Redesigning a minibinder against a bacterial YdhG-like domain-containing protein

The target is a bacterial YdhG-like domain-containing protein.

Target sequence: MTGRASPAKAAVGDKPVFTYIAGLPQPQREIAEAIDKLAARTLPRLERSVKWGMAYYGVGEGWCFSSGGFAGHVKLMFINGVTLLDPVPPVTPVGMGKATRGVEIATRAELDEDLIATWMRQIASVQGIGGTRR

Starting binder sequence: MKNYKEERKELKKIKKAFKKLYKIAEKKNSSPKILIILAAMIDRIDELLKEIDKGKTSKETVELIIEDLEEDYLELKKKILQ

The two are predicted to dock like this:
């Protein structure tokens, strides 16, 4: 579908996620770029998708975490993070997402790469939670 | 502000459908993976509604996400209902 250039359109693959990130305003773009590069070097079999207007990342079956640009920050959320991550990231979603945990990152300098890479390894070691396109 | 009335209505309808499906999945003892993804999708709808209120999205973006959610709903429903 030639209209798949839209950064919000659901699509599996690296290029859709790179397009999504490139469309973000600064400083969200550089933060999301750093997260993406960190994920790629941390997880050797990383799979990317654009889902629900954000970048989703996983290894094997399903998605492990998402990176999305919001007003004033990038939100990095780990599916099932309350159970699988140590230390538990502080941000909880509003509503039913009892198991999801994450961080809000407002500047590139706030991005703690060692901690985030640790979280990426932890979440990927147990399970990805499937998107319907697998 | 922006006239997103139809998009808001559709998102709330989808949210209700996912909440009902979540309850069915609980009664059927569906895998924790299914329950966790349903909860994440419901929460994503709430985030999107807030982004609409803040004027931080577009109708085109919301429409594409609605399509994705509807496809996911049908697929999850099949898995849960056998």
């Amino acid at each position: 579908m030639t209209g798949r250039a839209s950064p919000a359109k659901a699509a599996v693959g690296d290029k859709p996620v790179f397009t999504y990130i490139a469309g973000l305003p600064q400083p969200q773009r550089e933060i999301a770029e750093a997260i993406d590069k960190l994920a790629a070097r941390t997880l050797p079999r990383l799979e990317r998708s654009v889902k629900w207007g954000m970048a989703y990342y996983g290894v094997g079956e399903g998605w492990c975490f998402s990176s999305g640009g919001f007003a004033g920050h990038v939100k990095l959320m780990f599916i099932n993070g309350v159970t699988l991550l140590d230390p538990v990231p502080p941000v909880t979603p509003v509503g039913m997402g009892k198991a999801t945990r994450g961080v809000e990152i407002a500047t590139r300098a706030e991005l703690d790469e060692d901690l985030i890479a640790t979280w990426m390894r932890q979440i990927a070691s147990v399970q990805g939670i499937g998107g319907t396109r697998r | 502000m922006k006239n997103y009335k139809e998009e808001r209505k559709e998102l709330k309808k989808i949210k209700k459908a996912f909440k009902k499906l979540y309850k069915i999945a609980e009664k059927k003892n569906s895998s924790p993976k299914i329950l966790i993804i349903l909860a994440a999708m419901i929460d994503r709808i709430d985030e999107l509604l807030k982004e609409i209120d803040k004027g931080k999205t577009s109708k085109e973006t919301v429409e594409l996400i609605i399509e994705d959610l509807e496809e996911d709903y049908l697929e999850l429903k099949k898995k849960i209902l056998q």

Nothing here is measured: all structures and effects on binding are computed predictions.

1. The first mutant is I42→V + E75→R. Binder I42 rests against target M96, and binder E75 against target T132. Predicted binding resembles that of the starting design, which is retained. Valine still reaches M96, suggesting that the smaller side chain suffices, while arginine lies near the like charge of target K51.

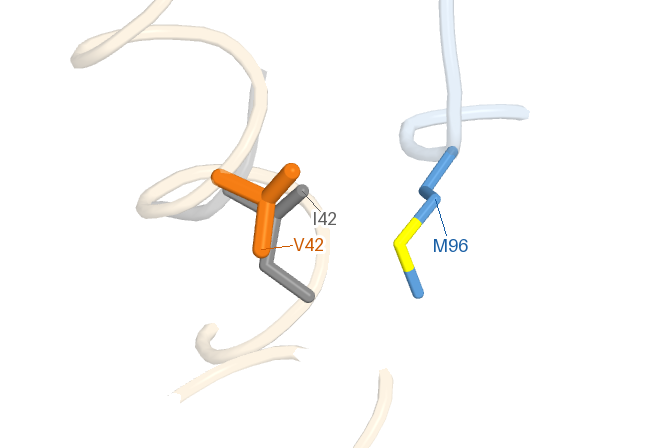
I42→V beside target M96, with the old side chain gray, the new one orange and the target blue. Here and below, any dashes link polar atoms that lie close in one sampled model; only those that persist from model to model count as bonds in the text.

2. In E63→D + L64→A, binder E63 has no steady target partner, while L64 touches target A8 and K9. Set against the starting design, this mutant has superior predicted binding, and both edits are kept. Alanine touches the same residues and aspartate gains no partner, so the contacts do not explain the improvement.

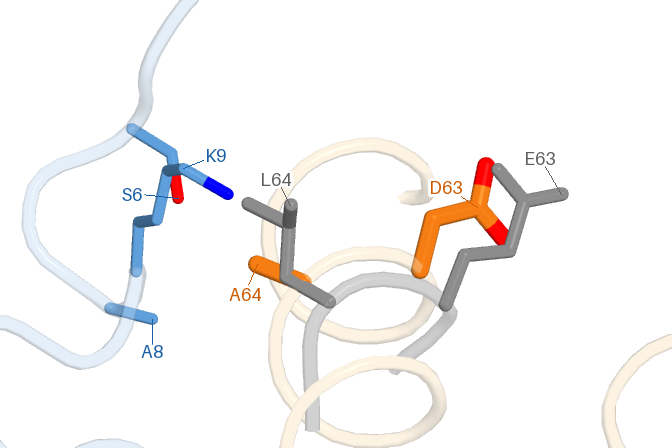
E63→D + L64→A with target S6, A8 and K9.

3. I65→W + E71→Q replaces an isoleucine lying against target W52 and G53 and a glutamate salt-bridged to target R133. The modelled grip is far looser than before, and the mutant is dropped. Tryptophan touches W52 but not G53, the bridge disappears, and the binder shifts. Crowding by the large ring, the lost charge pair or both may be responsible.

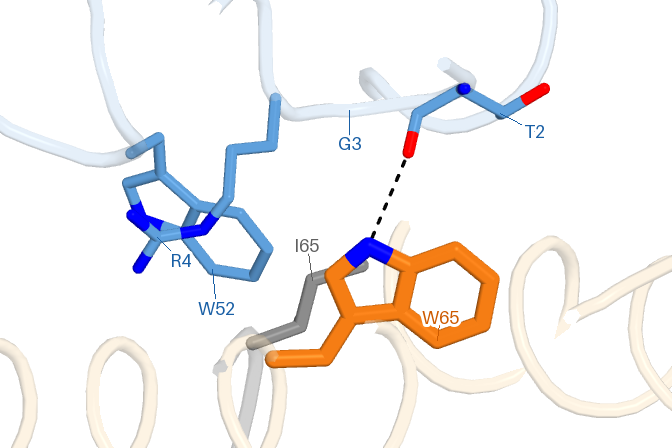
I65→W with target T2, G3, R4 and W52, the old binder overlaid on the new pose.

4. Consider Y22→E + L69→V, where binder Y22 touches target M96 and binder L69 touches target W52. Relative to the best design so far, predicted affinity is about unchanged, and neither edit is kept. Glutamate loses M96 and valine only grazes W52, suggesting some tolerance at both positions.

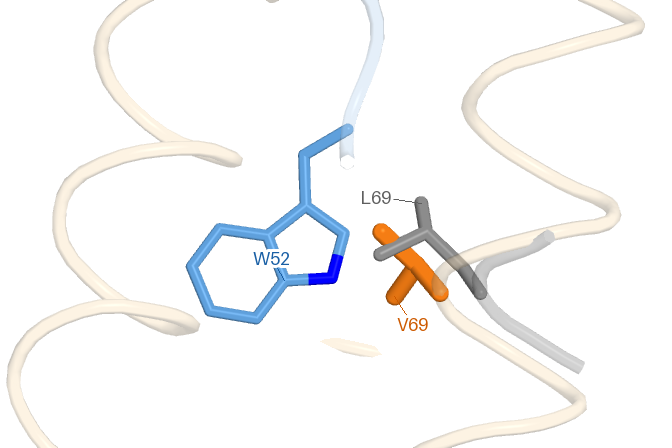
L69→V beside target W52.

5. A40→M changes an alanine in the binder's second helix that makes no steady target contact. The mutant is expected to bind more strongly than the best design so far, and replaces it. Methionine reaches target W52, Y56 and I79. Its long, flexible side chain probably fills a hydrophobic space that alanine leaves empty.

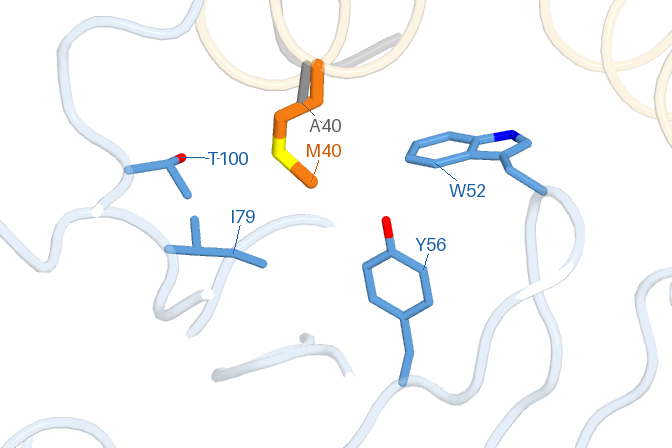
A40→M with target W52, Y56, I79 and T100.

6. I42→V, now alone, shortens a side chain touching target M96. Computed binding resembles that of the best design so far, and I42 stays. Valine preserves the contact, so isoleucine's extra carbon seems to contribute little.

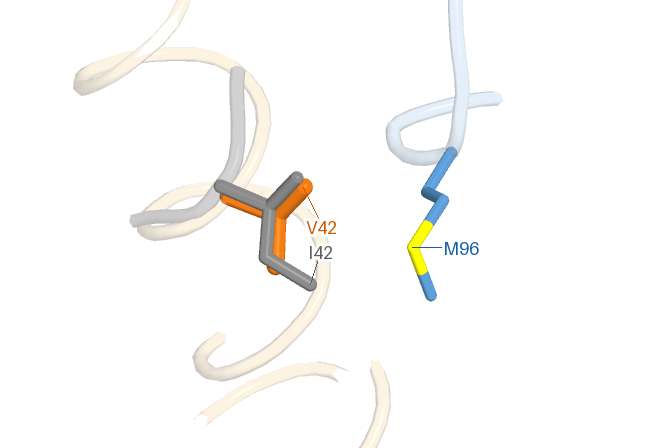
I42→V beside target M96.

7. In R44→Q + E60→A, binder R44 lies against target W52 and M54 and hydrogen-bonds to the W52 backbone, while binder E60 touches target S6. Compared with the best design so far, predicted binding is far inferior, and both edits are discarded. Glutamine merely brushes target W52, M54 and Y56, and alanine hardly reaches S6. Losing arginine's reach and hydrogen bond is a plausible cause, though that edit is not isolated.

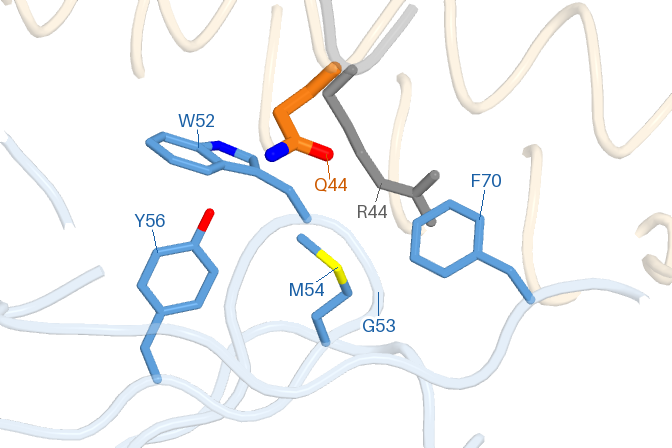
R44→Q with target W52, G53, M54, Y56 and F70.

8. E51→D + D68→S alters a glutamate touching target F70 and an aspartate that salt-bridges target K9 and hydrogen-bonds to the target A10 backbone. The modelled grip is about as tight as before, and the mutant is set aside. Binder D51 skims F70, while serine touches target W52 and bonds to its backbone, perhaps offsetting the lost interactions.

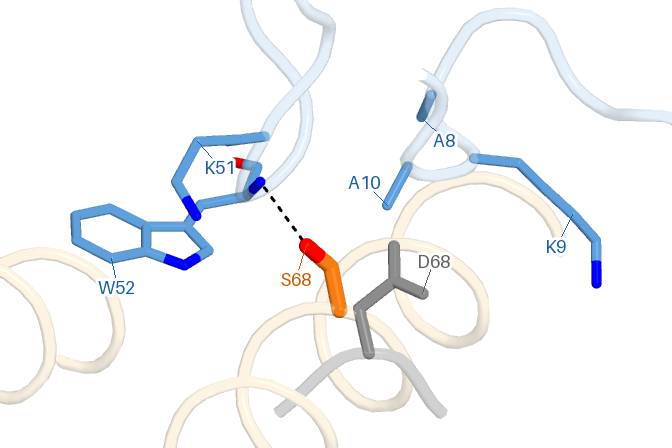
D68→S with target A8, K9, A10, K51 and W52.

9. Consider E60→K + A64→L in the third helix, where binder E60 touches target S6 and binder A64 touches target A8 and K9. Predicted affinity is raised relative to the best design so far, and both edits carry forward. Lysine grazes S6, the restored leucine meets K9, and binder D68 switches its salt bridge from K9 to target K51. Added positive charge should not obviously suit this basic region, and the contacts do not show which edit helps.

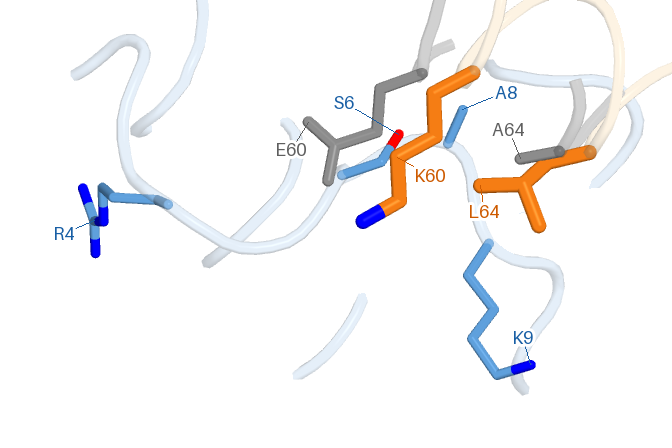
E60→K + A64→L with target R4, S6, A8 and K9.

10. D72→N changes a third-helix aspartate that salt-bridges target K51 and hydrogen-bonds to target W52. The mutant is expected to bind far more weakly than the best design so far, and D72 stays. Asparagine hydrogen-bonds to both residues but cannot form a salt bridge. Because the two side chains are similar in size, the negative charge is probably what matters.

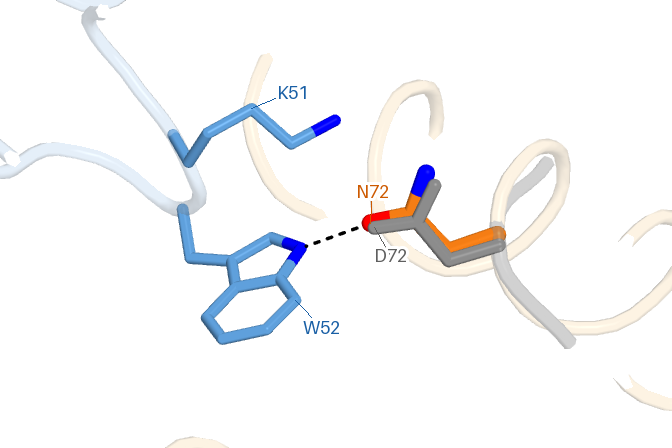
D72→N with target K51 and W52.

11. R44→E + L69→F changes two binder residues touching target W52, with arginine also supplying its backbone hydrogen bond. Predicted binding trails far behind that of the best design so far, and neither edit is kept. Both replacements touch W52, but the binder shifts and glutamate pairs with target R4. That bridge apparently cannot compensate for losing arginine, although the bulkier phenylalanine may also contribute.

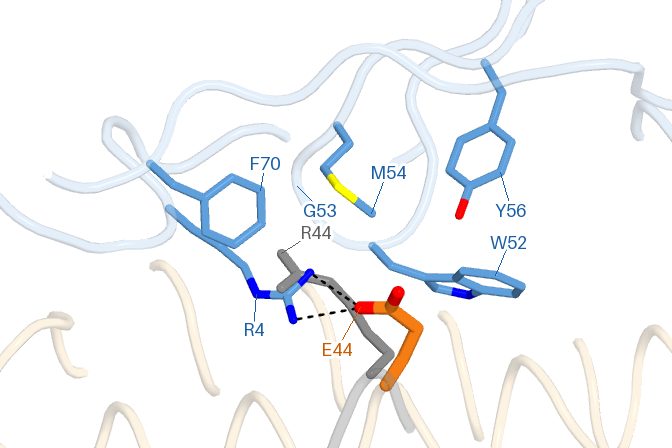
R44→E with target R4, W52, G53, M54, Y56 and F70.

12. R44→N + K60→Q replaces the arginine at target W52 and M54 and the lysine grazing target S6. Set against the best design so far, the mutant has far inferior computed binding and is dropped. Asparagine touches target M1 and hydrogen-bonds to target Y56, while glutamine meets target A5. Position 44 again loses its bond to the W52 backbone, a likely cost.

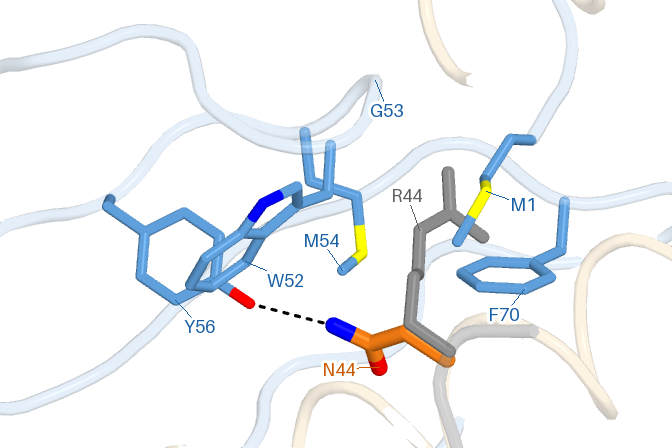
R44→N with target M1, W52, G53, M54, Y56 and F70.

13. R44→Y + E51→R exchanges that same arginine and the glutamate touching target F70. The predicted grip is far looser than before, and the edits are discarded. The binder cannot be placed reliably, so no contacts explain the result, though it fits a preference for arginine at position 44.

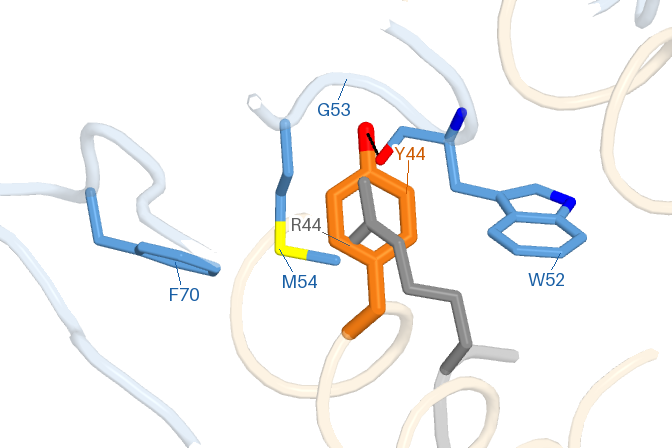
R44→Y with target W52, G53, M54 and F70.

14. Consider E51→K + I65→E, where binder E51 touches target F70 and binder I65 touches target W52 and G53. Predicted affinity falls far below that of the best design so far, which is retained. The mutant's placement is too uncertain to assign contacts. Putting a charge against W52 may be costly, but the charge reversal at position 51 could also matter.

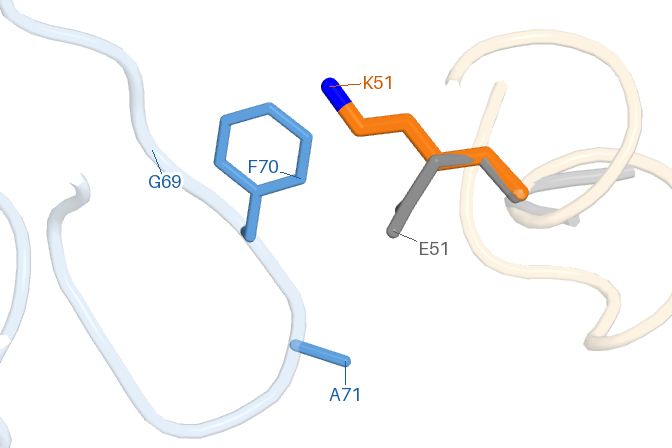
E51→K with target G69, F70 and A71, the mutant overlaid on the earlier design's pose.

15. In T61→D + E75→D, binder T61 touches target A8, while binder E75 now has no steady partner. Binding is expected to be on par with the best design so far, and neither edit is adopted. Binder D61 keeps A8 and adds a hydrogen bond to target S6, while position 75 remains unpartnered. The new bond may do little more than replace one with water.

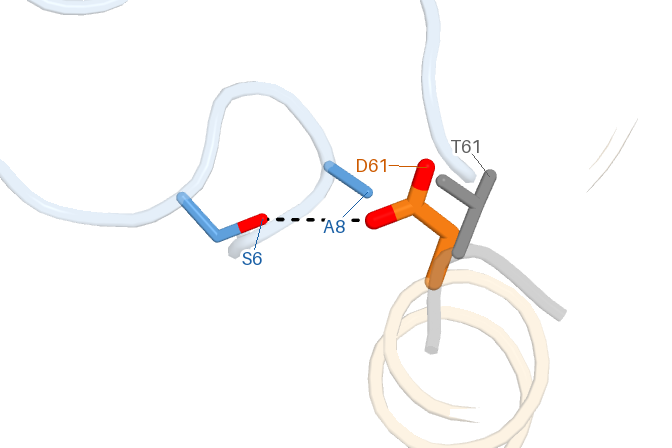
T61→D with target S6 and A8.

16. K60→R + L64→I changes a lysine grazing target S6 and a leucine touching target K9. Predicted binding resembles that of the best design so far, which stands. Arginine brushes target R4 and S6, and isoleucine meets target A8 and K9. Both edits conserve side-chain character, which probably explains the similarity.

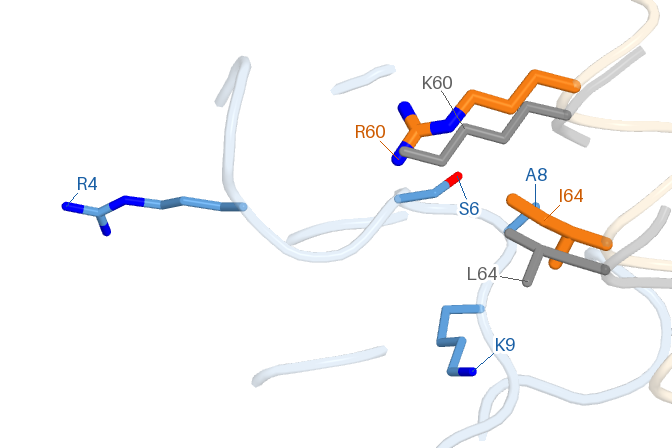
K60→R + L64→I with target R4, S6, A8 and K9.

The best design overall is mutant 9, which differs from the start by A40→M + E60→K + E63→D and is predicted to bind far better.

Final binder sequence: MKNYKEERKELKKIKKAFKKLYKIAEKKNSSPKILIILAMMIDRIDELLKEIDKGKTSKKTVDLIIEDLEEDYLELKKKILQ

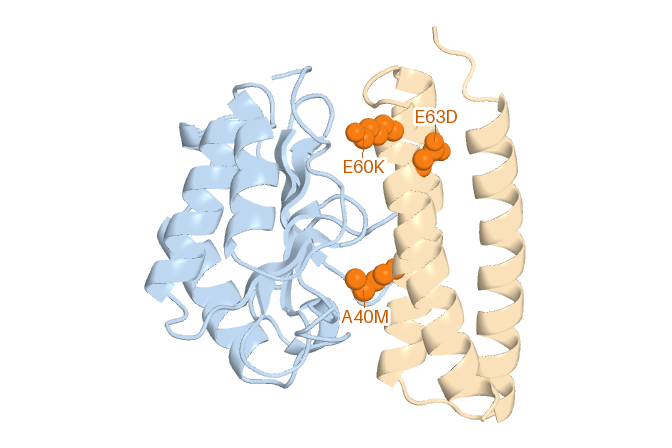
The final complex, with the target pale blue, the binder pale orange and side chains that differ from the start as orange spheres.

The predictions favor a binder whose second and third helices surround target W52. The clearest preferences, each shown by a single edit, are a long hydrophobic methionine at binder position 40, reaching target W52, Y56 and I79, and a negative charge at position 72, paired with target K51. They also appear to favor arginine at 44, bonded to the W52 backbone, and a moderately sized hydrophobic residue at 65, although every replacement at these two positions comes with a second edit.

Elsewhere, binder D43 bonds to the backbone of target M96 and G97, and binder E47 pairs with target K75, but neither is tested. Binder position 42 accepts isoleucine or valine, and positions 22, 61, 64, 68, 69 and 75 each tolerate some change. Binder K60 and D63 arrive in favorable pairs of edits, so their individual value is unknown. The predictions argue against neutralizing binder D72, replacing R44, or placing a bulky ring or a negative charge at 65. A positive charge at 51 is also suspect, though it appears only alongside edits at 44 or 65.